A phenylalanine, the only aromatic residue in the site, sits on a helix of the target, an EthD domain-containing protein from Fusarium solani. The rest of the site is mostly helix and loop, with many small side chains, several methionines and a few acidic groups. The starting design was a 68-residue minibinder that faced it with its second and third helices. All structures and binding effects described here were inferred by computation, and none was observed in an experiment.

Target sequence (possibly one domain of the protein): MTYTVVMLVYRNPQMTPDQFKDHYENKHIPLMKDLLGASFPLSHSRRYILRSDADGKHAATIVAGTQADFEFDCVSELKFESEADFQSMSALLSSAENSATVGEDCMAFMDPGKTKMVVLGEVNITSS

Starting binder: SAEEILEEALEIVRKAMKDGANLVEIFMLILKFLYKNVKNKKVFRKLMKKLGEAVEYLSELKEEEEEN

Predicted structure:
């Protein structure tokens, strides 16, 4: 039916979490909307890990697990009407025309060596 | 050197395309490789442009070969 991709986005180690969020929201997303036009996902959500400013470590607020389990900074979800639409977006971003601009922007705020993407299966929501 | 880095990145692209990787996967592989090996922003931008051109060219060649 729909095609949903989840990203675990790790910030560029030269950035604070706030700088990462600022770039993602105010530089990266506007750039993607401009370059992609109609090929922009049906939705692109960004869910940022809550981190402390105390002591400069930017520690996550852990409910269960360890700091090592939550080194990513954002859980992003991209929804498409189909796999073909995901492939169309991918082709535009990696095209000869756009690849340098997109690559430069990604390098500014994310760590591509750690960032991961996976296709989600069935999505079910239960609400109160 | 930039030439050696480009040659290695092209080999990464060719292998990924042969293995059926989609374009975003190939793009991320390029970014991952260049992130590690290229510090100069001008060189990075030039290599990314060349690699984008190469991906398009190789994709066209692959399509033509598969049509025959």
């Amino acid at each position: 039916m729909t095609y949903t991709v989840v990203m675990l986005v790790y910030r560029n180690p030269q950035m604070t979490p706030d700088q990462f969020k600022d770039h993602y929201e105010n530089k990266h997303i506007p750039l993607m909307k401009d370059l992609l036009g109609a090929s922009f996902p049906l939705s692109h959500s960004r869910r940022y890990i809550l981190r402390s400013d105390a002591d400069g470590k930017h520690a996550a607020t852990i409910v269960a697990g360890t700091q090592a389990d939550f080194e990513f900074d954002c859980v992003s979800e991209l929804k498409f009407e189909s796999e073909a639409d995901f492939q169309s977006m991918s082709a535009l971003l990696s095209s000869a025309e756009n690849s340098a601009t997109v690559g430069e922007d990604c390098m500014a705020f994310m760590d591509p060596g750690k960032t991961k993407m996976v296709v989600l299966g069935e999505v079910n929501i239960t609400s109160s | 050197s930039a030439e050696e880095i480009l040659e290695e990145a092209l080999e990464i692209v060719r292998k990924a395309m042969k293995d059926g990787a989609n374009l975003v996967e190939i793009f991320m592989l390029i970014l991952k490789f260049l992130y590690k090996n290229v510090k100069n922003k001008k060189v990075f931008r030039k290599l990314m442009k060349k690699l984008g051109e190469a991906v398009e060219y190789l994709s066209e060649l692959k399509e033509e070969e598969e049509e025959n």

The phenylalanine is target F86. Every edit below was made in the binder, and each mutant was built on and compared with the current lead, initially the starting design.

## Mutant 1: position 52

G52Q was predicted to be harmless, with no real gain. The glycine, in helix 3, had only grazed target S94, A96 and S99, whereas glutamine rested against both serines. There seemed to be room for a longer side chain, but small contact gains and losses along helix 2 accompanied it, and the edit was not kept.

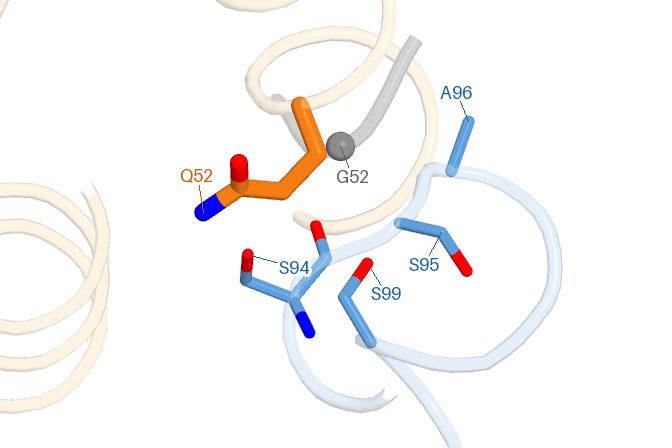
G52Q near target S94, S95, A96 and S99, with the old side chain in gray, the new one in orange and target residues in blue. Only one of the repeated predictions is pictured each time, with dashes for its possible hydrogen bonds; the text follows the consensus of the predictions, so the two can differ.

## Mutant 2: position 49

The prediction for K49H was neutral. The helix 3 lysine had hardly reached target S99 and A100, while histidine lay against target A96 and hydrogen-bonded to its backbone. Binder R45 meanwhile lost its hydrogen bond to target T101. The new bond brought no net benefit, and K49 stayed.

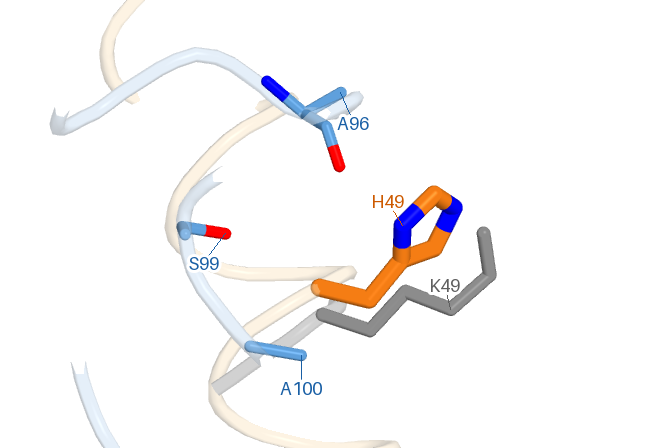
K49H beside target A96, S99 and A100.

## Mutant 3: positions 27 and 31

F27N+L31F was predicted to be very harmful. In helix 2, F27 had covered target S94, S99 and V102, and L31 had met target G103, C106 and P112. The mutant could not be placed reliably on the target, so its contacts are unknown. Losing a nonpolar ring at 27, crowding at 31, or both could have been responsible.

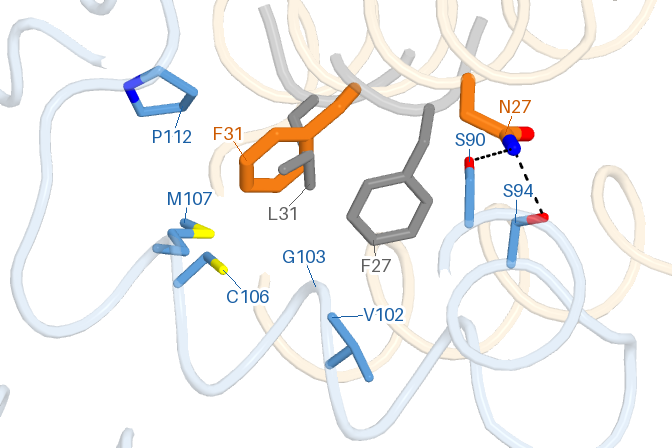
F27N+L31F with target S94, V102, G103, C106 and P112.

## Mutant 4: position 48

M48L was predicted to be harmful. The helix 3 methionine had lain along target S99 and A100. Leucine retained the backbone hydrogen bond to S99, but its packing shifted to A100 and G103, and binder L31, F44 and E56 each lost some contact. A flexible, unbranched chain may follow this surface better than a branched one.

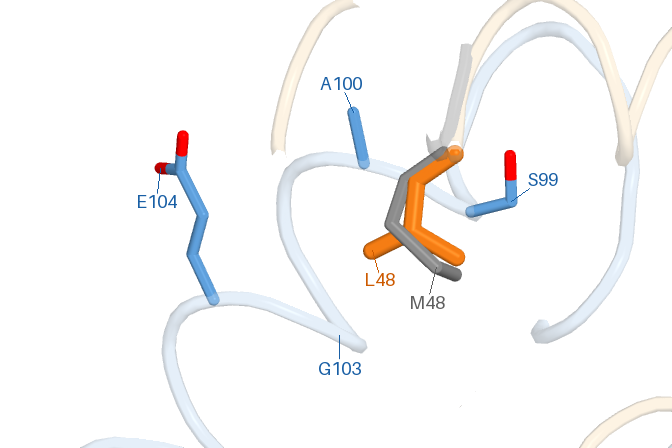
M48L against target S99, A100, G103 and E104.

## Mutant 5: positions 48 and 52

For M48L+G52N, the predicted harm was large. L48 touched target S99, A100 and G103, but the backbone hydrogen bond to S99 was gone, and N52 leaned on S99 where glycine had barely reached. Since M48L alone had cost less, asparagine probably added to the damage in this background. Glutamine had been tolerated at 52, so size alone was an unlikely cause.

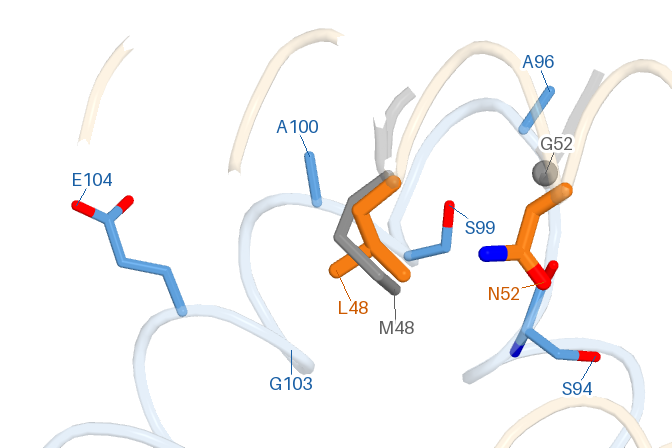
M48L+G52N near target S94, A96, S99, A100 and G103.

## Mutant 6: position 28

M28L came out as harmless in the prediction. Methionine had extended from helix 2 to target P112 and T115, while the shorter leucine only brushed these and target M110 and M117. Close packing here appeared dispensable, but loosening it gained nothing, and M28 remained.

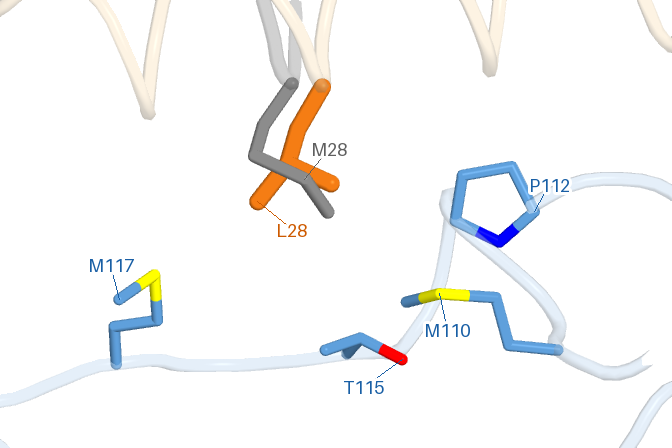
M28L facing target M110, P112, T115 and M117.

## Mutant 7: position 56

E56L was predicted to be severely harmful. The helix 3 glutamate had touched the target loop at S95 and A96 and hydrogen-bonded to the A96 backbone. Leucine kept only the S95 contact. Its side chain cannot form hydrogen bonds, which suggested that this loop needed a polar partner more than nonpolar cover.

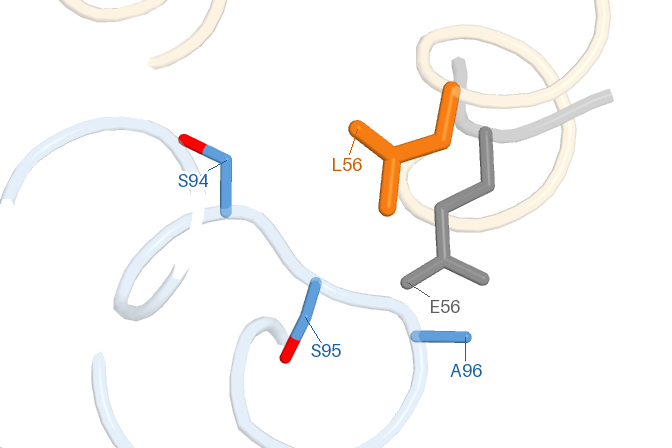
E56L at target S94, S95 and A96.

## Mutant 8: position 45

A harmful effect was predicted for R45Q. From helix 3, arginine had touched target A100, hydrogen-bonded to T101 and formed a salt bridge with E104. Glutamine offered just a hydrogen bond to E104. Binder K41 took up a salt bridge with that glutamate, but apparently could not replace the combination of reach and charge at 45.

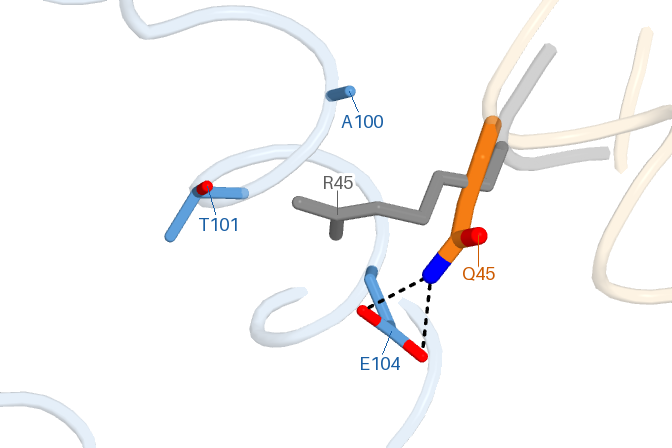
R45Q near target A100, T101 and E104.

## Mutant 9: positions 27 and 44

F27S+F44Y was predicted to be highly harmful. F27 had sat over target S94, S99 and V102, and F44, in helix 3, over target G103, E104 and M107. No dependable complex emerged for the mutant. Serine removed most of a nonpolar side chain and tyrosine added a hydroxyl at the interface, but their effects could not be separated.

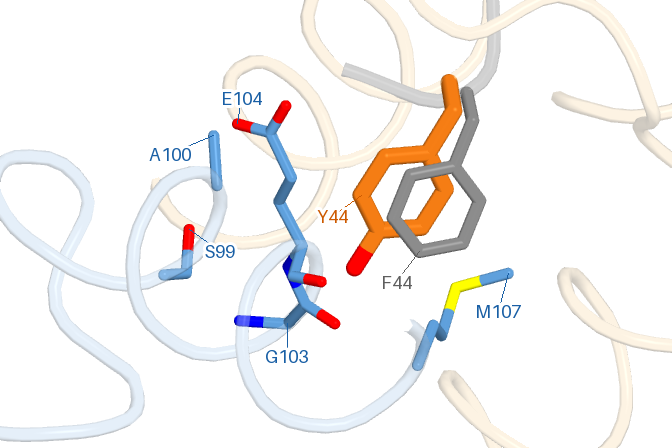
F44Y, one edit of the pair, with target G103, E104 and M107.

## Mutant 10: positions 35 and 55

Y35K+V55I was predicted to be helpful. The helix 2 tyrosine had rested on target M107, D111 and P112. Lysine kept the M107 contact and formed a salt bridge with D111. In helix 3, valine had made no lasting contact, whereas the longer isoleucine reached target S94.

Binder F27, M28 and L31 also picked up target G103, M110 and M107, respectively, although L31 left C106 and R45 lost its bond to T101. Charge pairing and added packing were both plausible contributors, and neither edit was tested alone. Both were carried forward in what became the current lead.

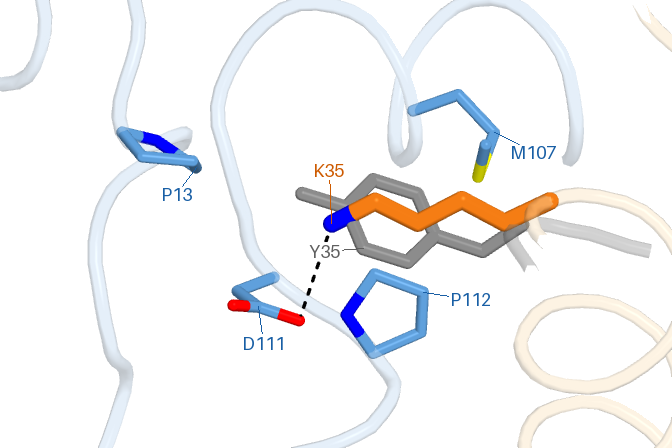
Y35K, one edit of the pair, with target M107, D111 and P112.

## Mutant 11: positions 49 and 56

K49I+E56F was predicted to be harmful. Isoleucine settled against target A100, which lysine had only skimmed. Phenylalanine lost the glutamate's hydrogen bond to the target A96 backbone and found no stable contact, while binder I55 slipped off target S94. The result agreed with E56L in pointing to that hydrogen bond, though a share for K49I could not be excluded.

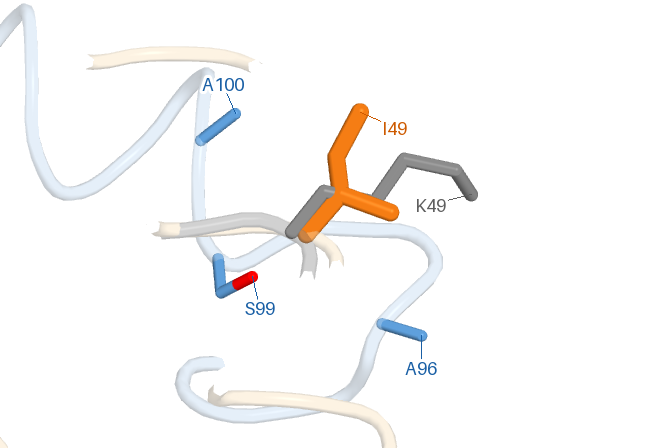
K49I, one edit of the pair, with target A96, S99 and A100.

## Mutant 12: position 49

On the current lead, K49H made no appreciable difference to predicted binding. Histidine again replaced the lysine's faint contacts with packing and a hydrogen bond to the backbone at target A96. No other contact was lost this time, so the contacts did not explain the lack of benefit. The edit was left out.

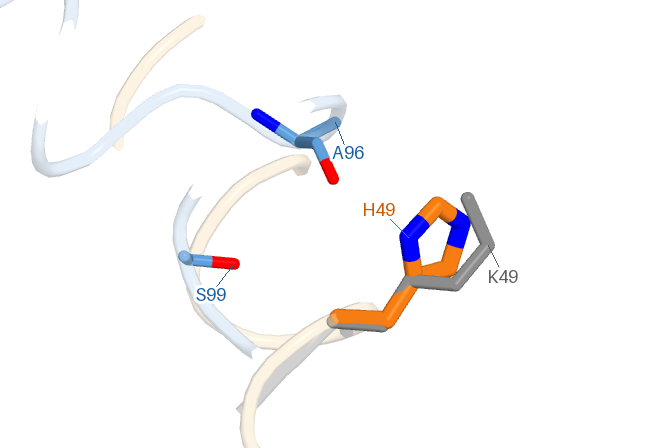
K49H next to target A96 and S99.

## Mutant 13: positions 23 and 27

The prediction for L23M+F27E was strongly harmful. In helix 2, L23 had touched target S90 and A91, and methionine kept only S90. Glutamate at 27 retained target S94 but gave up S99, V102 and G103, and binder I55 lost S94. A carboxylate probably suited this uncharged patch poorly. Every mutant lacking F27 had fared badly, although each carried a second edit.

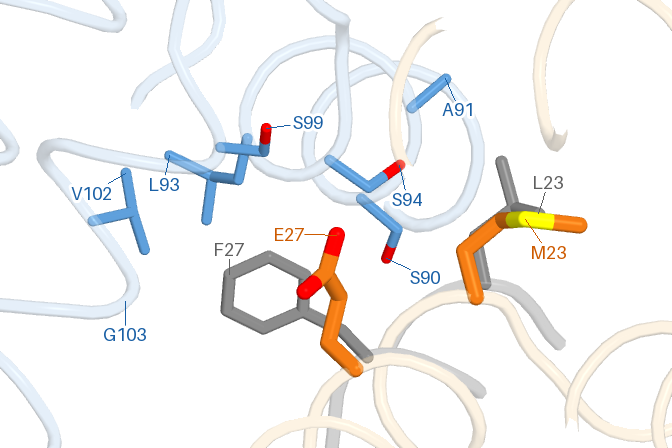
L23M+F27E with target S90, A91, S94, S99, V102 and G103.

## Mutant 14: position 24

V24L was predicted to be helpful. The helix 2 valine had touched target F86, S90 and M117. Leucine kept F86 and M117 while leaving S90, and binder K35 gained target P112. The contacts alone did not explain the improvement, but a larger aliphatic group may have fitted the aromatic ring and the methionine more closely. V24L joined Y35K+V55I in the current lead.

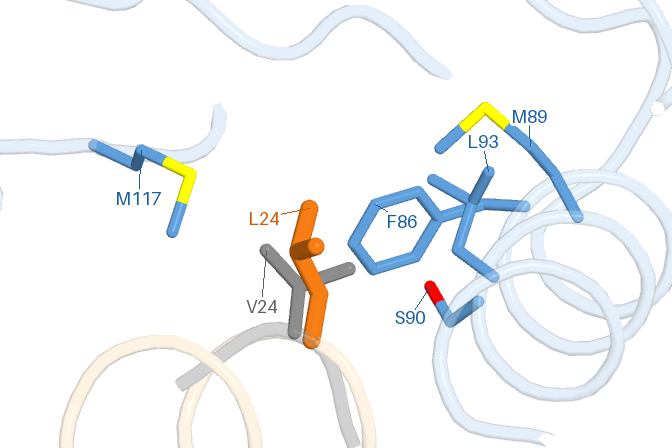
V24L among target F86, M89, S90, L93 and M117.

## Mutant 15: position 49

With L24 in place, K49H was once more predicted to be harmless. Histidine met target A96 and bonded to its backbone, where lysine had made only glancing contact. A hydrogen bond at an exposed position may merely replace one to water, which would fit the neutral outcome in each background. Lysine was retained.

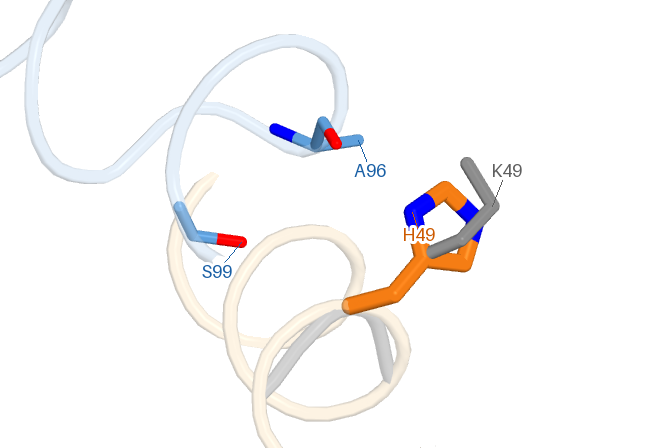
K49H alongside target A96 and S99.

## Mutant 16: position 25

E25H left predicted binding essentially unchanged. The helix 2 glutamate had no persistent partner on the target, and histidine came only marginally within reach of target M117. The position seemed too peripheral for this swap to matter, and it was not adopted.

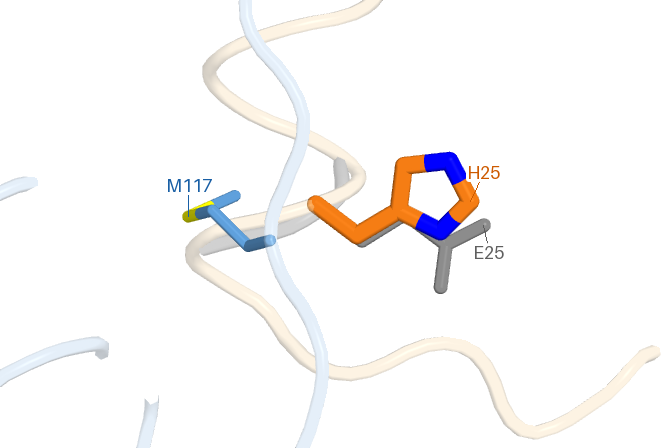
E25H near target M117.

## Mutant 17: positions 24 and 32

L24K+K32G was predicted to be very harmful. K24 still lay against target F86 and M117, but brought a charge to a nonpolar patch. Glycine at 32 scarcely reached target P112 and G113, whereas lysine had rested on G113, and it may also have destabilized helix 2. Binder L31 regained target C106. Either edit could have accounted for the loss.

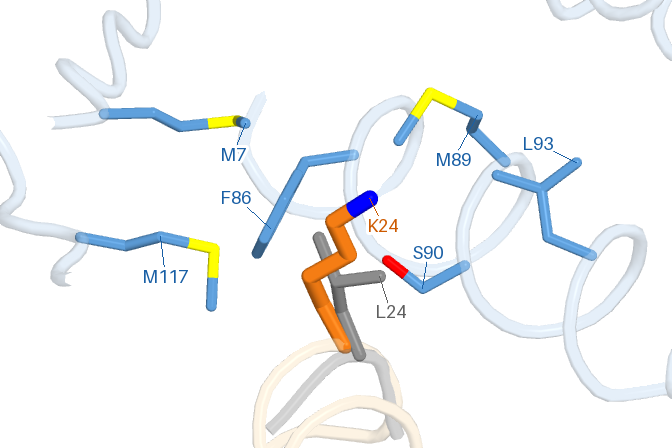
L24K, one edit of the pair, with target F86, M89, L93 and M117.

## Mutant 18: position 31

Large harm was predicted for L31W. Leucine had fitted against target G103, M107 and P112, while tryptophan shifted to C106, M110 and P112. Binder F27 lost target G103, and M28 lost M110 and P112. The bulky ring probably displaced its neighbors on helix 2, a reading also consistent with the poor outcome of the mutant containing L31F.

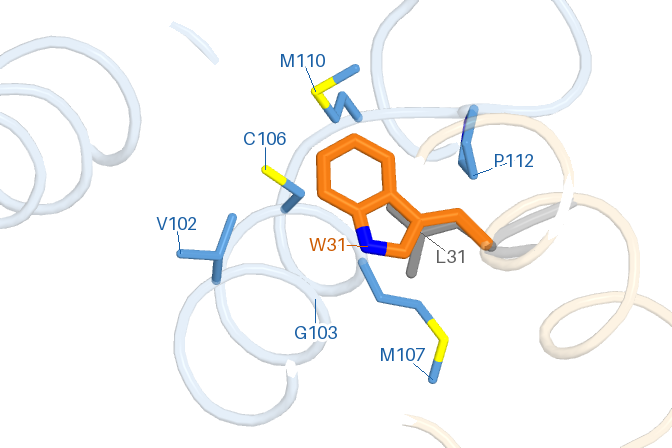
L31W among target G103, C106, M107, M110 and P112.

## The resulting design

The best design overall was V24L+Y35K+V55I. It was predicted to bind far better than the starting design, and its interface was modelled with confidence.

Final binder: SAEEILEEALEIVRKAMKDGANLLEIFMLILKFLKKNVKNKKVFRKLMKKLGEAIEYLSELKEEEEEN

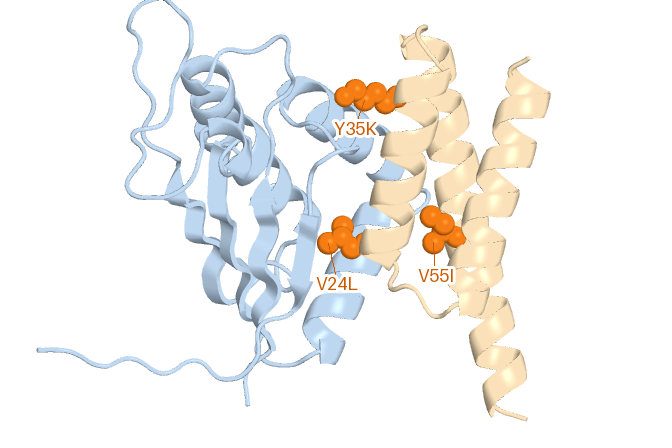
The final complex, with the target in pale blue, the binder in pale orange and the side chains that differ from the start as orange spheres.

## What this target wants from a binder

The predictions favored a nonpolar center sized to the target surface. On the binder, that meant leucine at 24 against target F86 and M117, phenylalanine at 27 over S94, S99, V102 and G103, leucine at 31 against G103, M107 and P112, and methionine at 48 along S99 and A100. The case for F27 rested on paired edits, and binder L23 and F44 also contributed packing but were never changed alone.

Around that center, the predictions favored specific polar partners: arginine at 45 for target E104 and glutamate at 56 for the target A96 backbone. Lysine at 35, opposite target D111, and isoleucine at 55, on target S94, were favored as a pair. Binder positions 25, 28, 49 and 52 accepted the single edits tried without gaining from them.

The predictions argued against a large aromatic at 31, leucine at 48 (especially with asparagine at 52), a nonpolar side chain at 56 and loss of the arginine at 45. Less certainly, because the evidence came from pairs, they also disfavored polar or charged residues at 27, and lysine at 24 together with glycine at 32.